# Side-chain replacements in a nanobody against a DUF3471 domain

A phenylalanine is the lone aromatic residue of this site, set among aliphatic and charged neighbours on the DUF3471 domain-containing protein of an Acidobacteriota bacterium. All structures and outcomes here came from a prediction model, and real binding may differ.

Target: MSGFHQLRDFRYRLTVDTAVISTLNGKPRVVTIPAKSTITILDGPFNGARLVEIFWEGKTLMMFTADLKAHAELVDRKKMGISD

Starting nanobody: QVQLVESGGGLVQTGGSLRLSCAASGRTPSINNMGWFRQAPGKEREFVSSILLITGLQFYANSVKGRFTISRDNAKNTVYLQMNSLKAEDTAVYYCAADGPKDFEVEDRDDYAYWGQGTQVTVSS

Structure prediction before any mutation:
Amino acid sequence: MSGFHQLRDFRYRLTVDTAVISTLNGKPRVVTIPAKSTITILDGPFNGARLVEIFWEGKTLMMFTADLKAHAELVDRKKMGISD
Amino acid sequence: QVQLVESGGGLVQTGGSLRLSCAASGRTPSINNMGWFRQAPGKEREFVSSILLITGLQFYANSVKGRFTISRDNAKNTVYLQMNSLKAEDTAVYYCAADGPKDFEVEDRDDYAYWGQGTQVTVSS
Repeated sequence: MSGFHQLRDFRYRLTVDTAVISTLNGKPRVVTIPAKSTITILDGPFNGARLVEIFWEGKTLMMFTADLKAHAELVDRKKMGISD
Repeated sequence: QVQLVESGGGLVQTGGSLRLSCAASGRTPSINNMGWFRQAPGKEREFVSSILLITGLQFYANSVKGRFTISRDNAKNTVYLQMNSLKAEDTAVYYCAADGPKDFEVEDRDDYAYWGQGTQVTVSS
């Protein structure tokens, strides 16, 4: 698919309990991921860099990039020539 | 322990506007989400709109998207519902609702722990 940029497999540890959004079945649900949990970036950022798609415990969820910046520590990263 | 007080309901003509307010008081630090449900005579209470208090993320029922806008003033523990382009089918009692600290389905009234007494909105032609 044109326009797809791979940020996949960056992993972060959350420093505080963090609310994220599930839209399974088209109904929005707020889910809280406990502090010290590790999440994996699946895709994004999207929509003016406001949201990222993450994977946690078998679930695909949407997290605000502001929470990622403020409340997450990089655990693993891919080697990249250009950061974005 | 949390009290929600609605205001701003009333009678308005089709196409008109109203602004509802809901002020929260009491032990509010556990509230992460506030919003509005409505109940017309003979119908179940249904989701209208809500806002996550920390992030400002807004949710809307499909029937009100583009006409209603939810907003917050966290300093006052208050949310507002601006209702424009009102239609007869918007006639209902509007209830402010707030969640507890648990995980929740945004549109499911059973996941909301705190409720106001309701304010009547009547839209007439």

Numbering is sequential along each chain, and every replacement is in the nanobody. Initially, its CDR2 rested on target Ile21, Pro28, Val30 and Phe64, while CDR3 ran along the target strand from Pro28 to Thr32.

## Design 1

p.Asp103Thr, in CDR3, ranked worse than the start. Aspartate had hydrogen-bonded to target Thr32, including its backbone. Threonine lay against target Arg29 and Val31 but lost those bonds, and a new backbone bond from binder Lys102 to Thr32 apparently did not compensate.

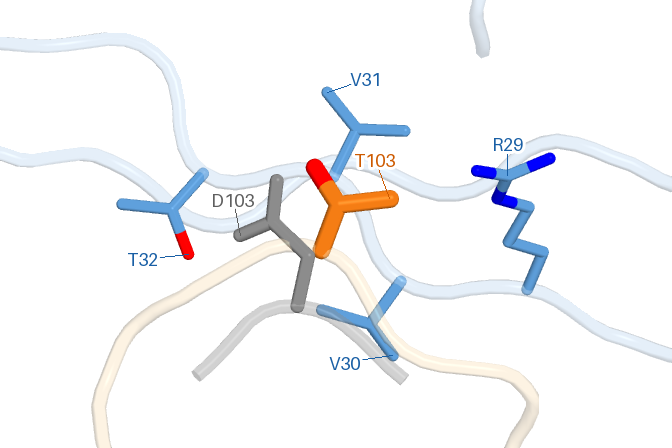
p.Asp103Thr beside target Arg29 to Thr32, with the old side chain gray, the new one orange and target residues blue. The close-ups each come from a single predicted structure, whose polar contacts are dashed; only those that persist from model to model count as bonds in the text.

## Design 2

p.Thr55Val + p.Phe59Trp + p.Asp103Leu + p.Phe104Leu came out far behind the start in the prediction. The original residues had met target Phe64, Pro28, Val31 and Thr32, and Val30, respectively. The model could not place the variant reliably, leaving no contacts to explain the loss.

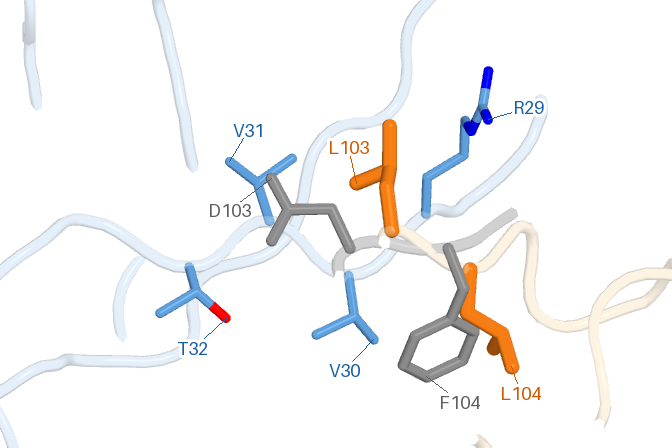
p.Asp103Leu and p.Phe104Leu near target Arg29 to Thr32.

## Design 3

With p.Leu52Trp + p.Phe104Tyr + p.Glu105Trp + p.Glu107Asp, the modelled interaction got much weaker, and no dependable pose emerged. Tryptophans may have crowded the contacts of binder Leu52 with target Val30 and of binder Glu105 with target Arg29, but neither was tested alone.

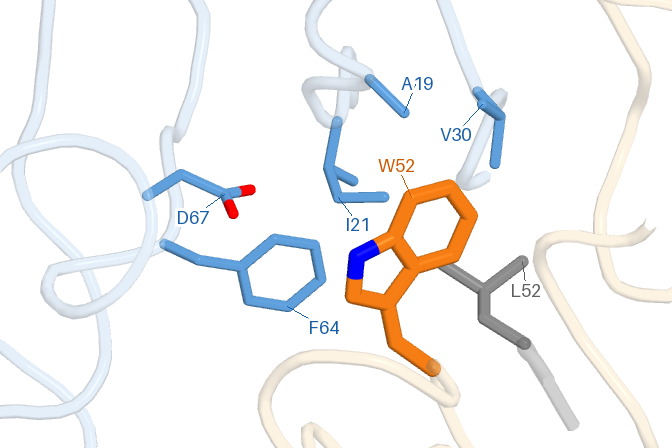
p.Leu52Trp near target Ile21, Val30 and Phe64.

## Design 4

p.Leu52Arg + p.Phe59Pro + p.Asp103Thr + p.Glu105Tyr was predicted to diminish binding sharply. Docking was uncertain. Putting a charge against target Val30 and removing the ring over target Pro28 plausibly added to the cost of Thr103.

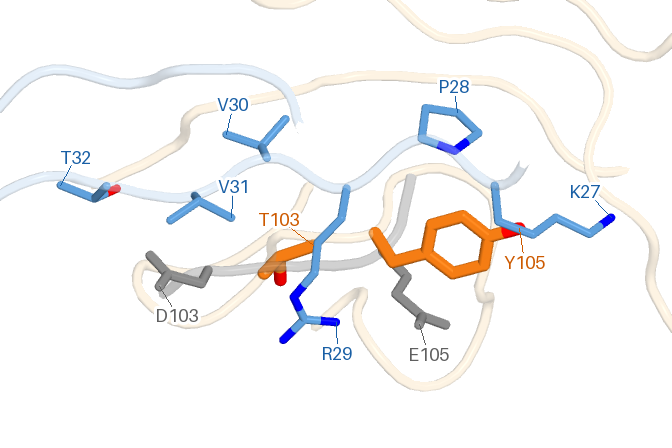
p.Glu105Tyr and p.Asp103Thr, laid onto the earlier pose, along target Lys27 to Thr32.

## Design 5

Predicted affinity decreased steeply with p.Phe104Ser alone. Phenylalanine had covered target Val30 while pairing with it backbone to backbone, and serine gave no trustworthy pose. Since serine offers the same backbone groups, the lost hydrophobic ring was the likely cause.

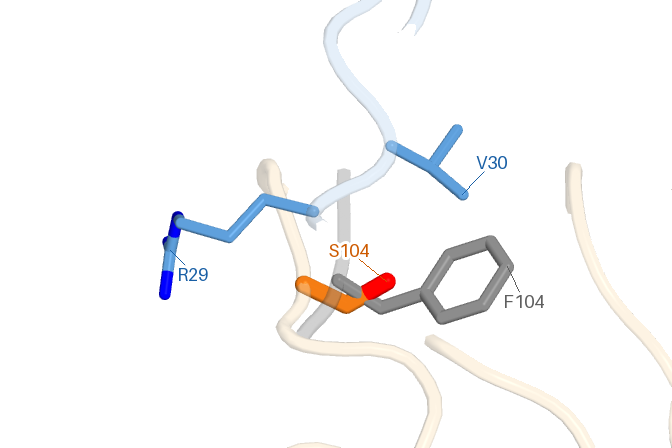
p.Phe104Ser beside target Arg29 and Val30.

## Design 6

p.Leu52Thr + p.Asp103Met + p.Glu105Tyr + p.Asp111His ranked far below the start. Binder Asp111 had no stable contact, but the others had engaged target Val30, Val31, Thr32 and Arg29. Without a credible complex, the loss could not be apportioned.

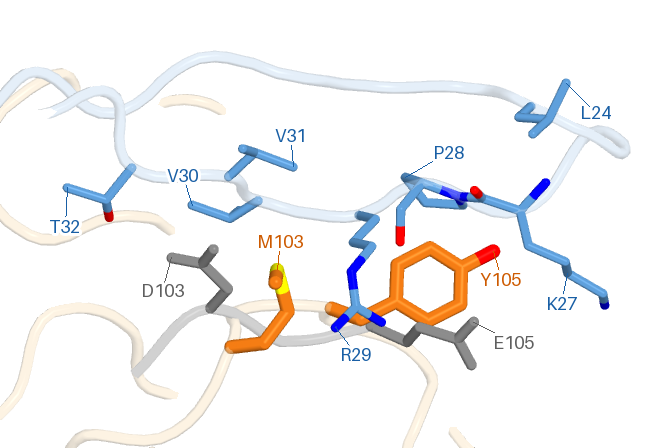
p.Asp103Met and p.Glu105Tyr, superposed on the earlier pose, near target Lys27 to Thr32.

## Design 7

p.Asn32Arg + p.Asn33Leu + p.Leu57Tyr + p.Glu105Gly left predicted affinity about level, so the start was retained. In CDR1, binder Arg32 gained a hydrogen bond to target Thr32, while Leu33 made no lasting contact. Binder Tyr57 added target Leu51 to leucine's partners, Ile21 and Phe64. Meanwhile, glycine gave up the salt bridge to target Arg29, and binder Asp103 lost one bond to Thr32. Gains and losses may have cancelled.

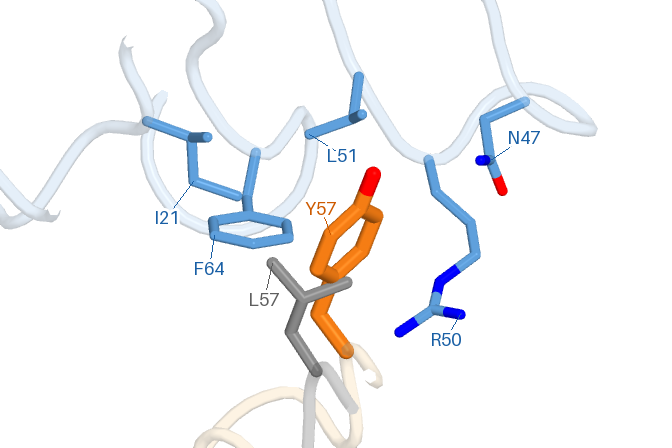
p.Leu57Tyr among target Ile21, Asn47, Arg50, Leu51 and Phe64.

## Design 8

The modelled interaction got weaker with p.Leu57Tyr + p.Val106Leu. This time tyrosine left target Ile21, hydrogen-bonded to Asn47 and lay against Arg50 and Phe64. Binder Leu106 kept its backbone bond to target Pro28 and reached Val30. Binder Asp103 again lost a bond to target Thr32, so the extra bulk may have shifted the fit.

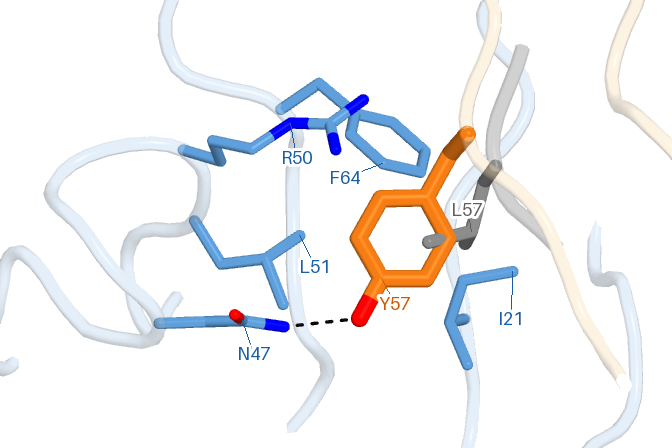
p.Leu57Tyr with target Ile21, Asn47, Arg50, Leu51 and Phe64.

## Design 9

p.Leu57Phe was predicted to boost binding and became the best design so far. This CDR2 residue kept target Ile21 and Phe64 and added Leu51. The ring probably filled this hydrophobic patch better than leucine, with no hydroxyl to accommodate.

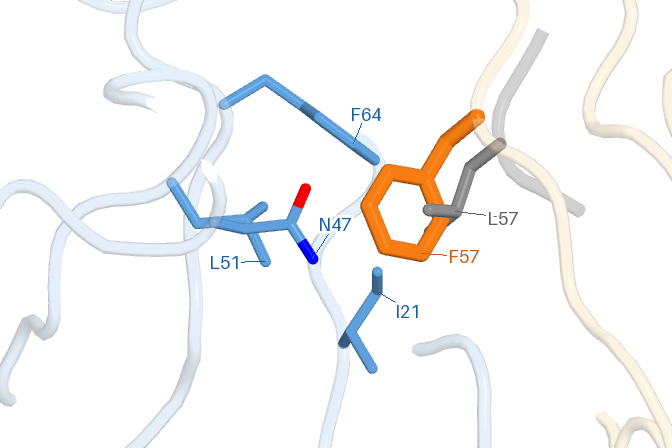
p.Leu57Phe facing target Ile21, Asn47, Leu51 and Phe64.

## Design 10

p.Asp103Glu + p.Glu105Tyr came out behind design 9 in the prediction. The longer acid formed a salt bridge with target Arg29 but lost the bond to the Thr32 backbone. Tyrosine leaned on target Lys27 and Arg29, where glutamate had only grazed Pro28 and Arg29. The new contacts seemed a poor trade.

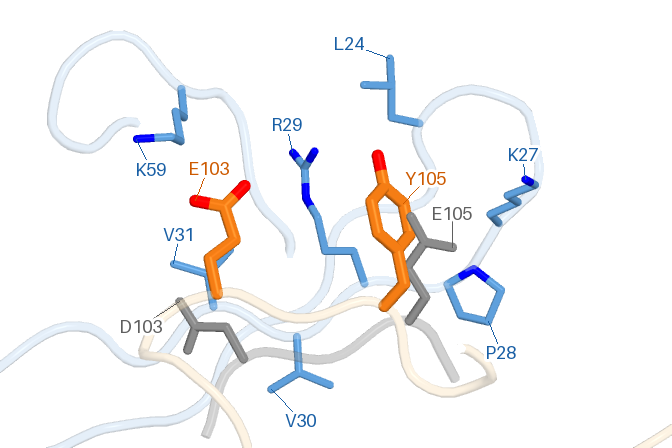
p.Asp103Glu and p.Glu105Tyr along target Lys27 to Val31.

## Design 11

p.Asp103Val + p.Phe104Tyr ranked far worse than design 9, with no reliable pose. Valine's side chain cannot hydrogen-bond to target Thr32, making it a suspect, although the ring over target Val30 changed too.

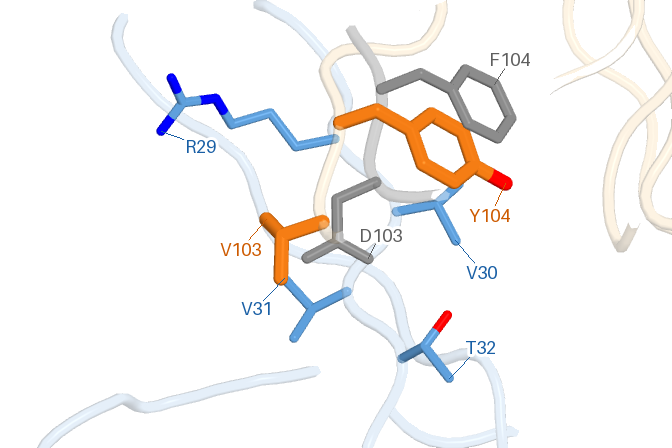
p.Asp103Val and p.Phe104Tyr near target Arg29 to Thr32.

## Design 12

Under p.Asp103Tyr, predicted affinity decreased markedly from design 9. Tyrosine still touched target Val31 but made no bond to the Thr32 backbone, suggesting that packing alone was insufficient here.

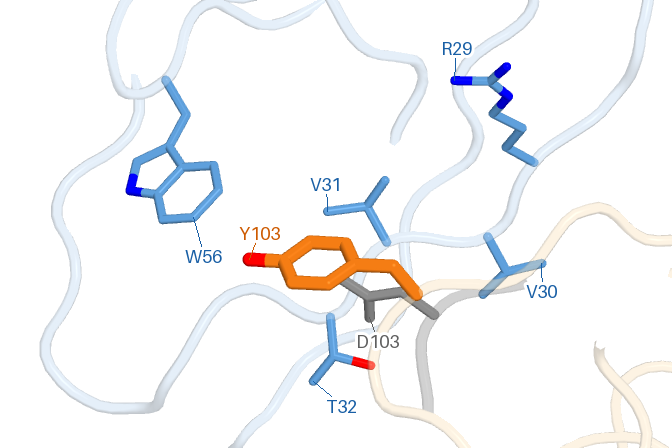
p.Asp103Tyr near target Val31, Thr32 and Trp56.

## Design 13

p.Phe104Tyr ranked about even with design 9 and was not kept. Both the backbone bond and the packing with target Val30 survived. The hydroxyl seemed tolerated, which pointed to valine as the main problem in design 11.

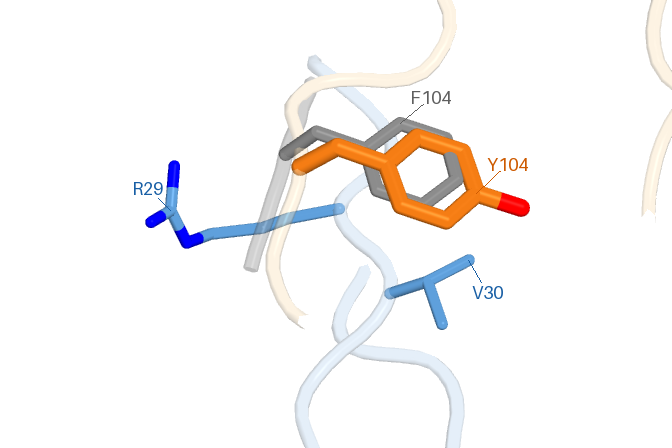
p.Phe104Tyr beside target Arg29 and Val30.

## Design 14

With p.Thr55Pro + p.Gln58Glu, the modelled interaction got stronger, and this became the best design so far. Proline kept threonine's contact with target Phe64 and may have stiffened CDR2. Glutamine had lacked a steady partner, whereas glutamate formed a salt bridge with target Arg50, which binder Phe57 now touched too. Neither replacement was tested separately.

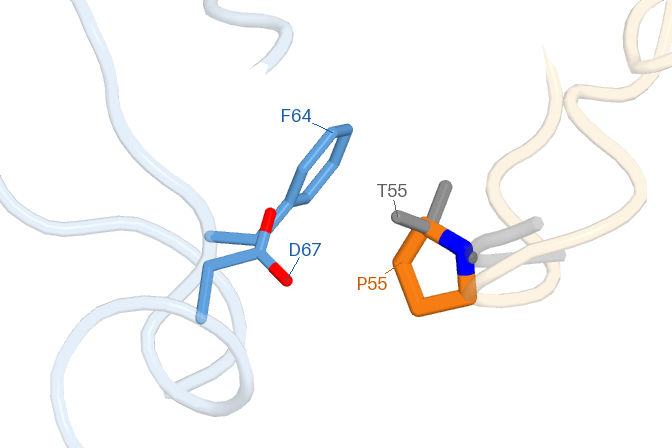
p.Thr55Pro near target Phe64 and Asp67.

## Design 15

p.Pro55Ser + p.Glu58Lys fell far behind design 14 in the prediction. Serine still met target Phe64, but lysine lost the salt bridge and was presumably repelled by target Arg50. Binder Phe57 also slipped off target Arg50 and Leu51, and binder Asp103 lost a bond to target Thr32.

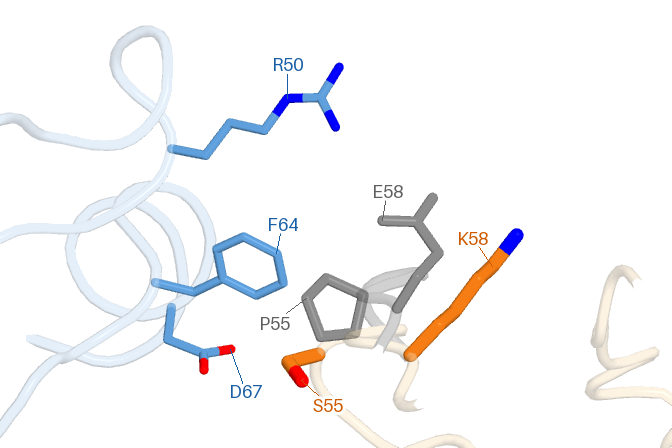
p.Pro55Ser and p.Glu58Lys near target Arg50, Phe64 and Asp67.

## Design 16

Predicted affinity increased with p.Ile31Leu + p.Asn32Arg + p.Glu105Arg + p.Arg109Glu, which replaced design 14 as the best design so far. Binder positions 31, 32 and 109 had no stable target contact before or after. Binder Arg105 stayed against target Arg29 but gave up glutamate's salt bridge. These contacts did not explain the gain.

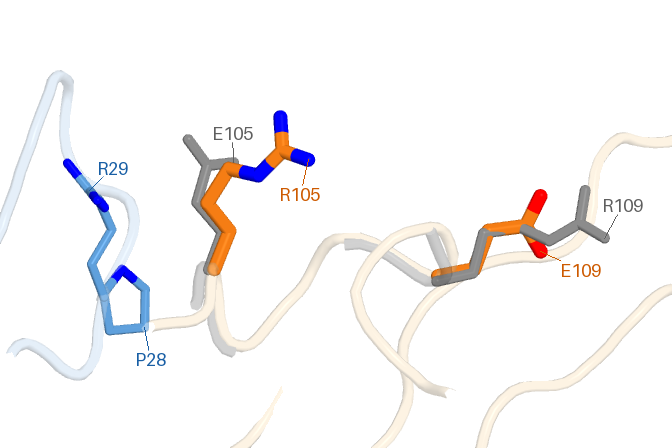
p.Glu105Arg and p.Arg109Glu, with target Pro28 and Arg29.

## Design 17

The reversion p.Phe57Leu ranked worse than design 16. Leucine held target Ile21, Leu51 and Phe64 but no longer reached Asn47 or Arg50, supporting the idea that the ring's breadth mattered.

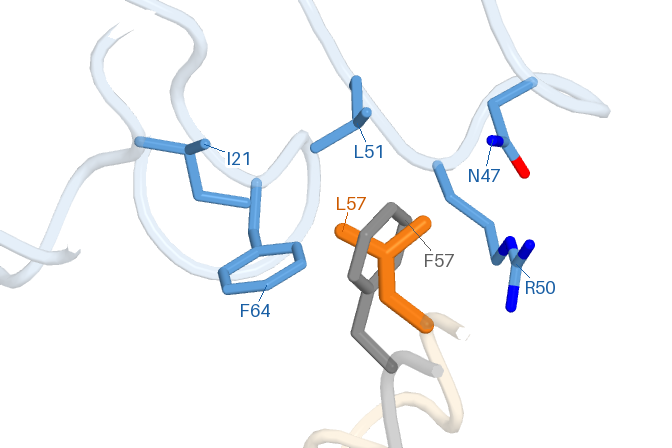
p.Phe57Leu among target Ile21, Asn47, Arg50, Leu51 and Phe64.

## Design 18

p.Asp103Asn was predicted to diminish binding greatly relative to design 16. The amide kept the bond to the target Thr32 backbone but lost the other Thr32 bond and the Val31 contact. Binder Gly56 and Glu58 also lost their bonds to target Arg50. Asparagine is nearly aspartate's shape, so the charged carboxylate probably helped hold the whole pose.

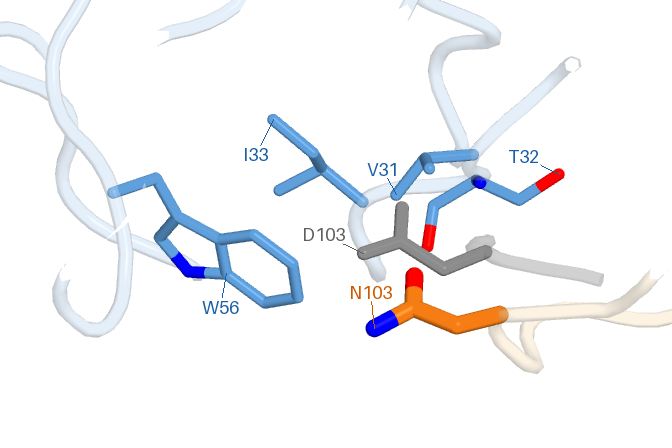
p.Asp103Asn, with the old binder laid onto the new pose, near target Val31, Thr32, Ile33 and Trp56.

## Design 19

p.Phe59Trp + p.Lys102Leu + p.Phe104Tyr + p.Glu107Pro ranked far below design 16, without a convincing pose. Binder Lys102 and Glu107 had formed salt bridges with target Asp17 and Lys27, which leucine and proline cannot make. Tryptophan may also have crowded target Ile21 and Pro28. No single cause was isolated.

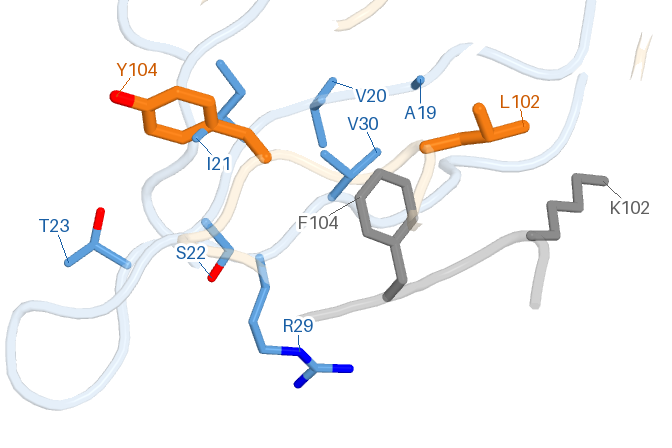
p.Lys102Leu and p.Phe104Tyr, laid onto the earlier pose, near target Ala19 to Thr23, Arg29 and Val30.

## What the target wants

Design 16 was the overall best, ranking far above the start with a confidently predicted interface. It carried p.Ile31Leu + p.Asn32Arg + p.Thr55Pro + p.Leu57Phe + p.Gln58Glu + p.Glu105Arg + p.Arg109Glu.

Final nanobody: QVQLVESGGGLVQTGGSLRLSCAASGRTPSLRNMGWFRQAPGKEREFVSSILLIPGFEFYANSVKGRFTISRDNAKNTVYLQMNSLKAEDTAVYYCAADGPKDFRVEDEDDYAYWGQGTQVTVSS

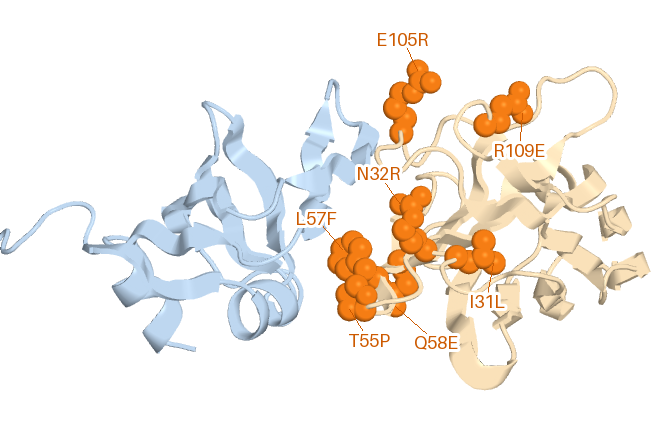
The final complex, target pale blue and nanobody pale orange, with side chains that differ from the start as orange spheres.

The predictions favored a CDR3 paired with the target strand, through backbone bonds from binder 104 to target Val30 and from binder 106 to target Pro28. Position 103 wanted aspartate facing target Thr32, and 104 an aromatic ring, phenylalanine or tyrosine. Position 105 did not need an acid. Binder Lys102 and Glu107 met opposite charges at target Asp17 and Lys27, though neither was tested alone.

In CDR2, the predictions favored phenylalanine at 57, spanning target Ile21, Leu51 and Phe64, along with the pairing of binder Pro55 against Phe64 and binder Glu58 beside target Arg50. Binder Leu52 and Phe59 covered target Val30 and Pro28, and were only replaced within combinations that ranked far worse.

The changes to avoid, by these predictions, were replacing Asp103 even conservatively, swapping the ring at 104 for a small polar side chain and, probably, pointing a positive charge at target Arg50.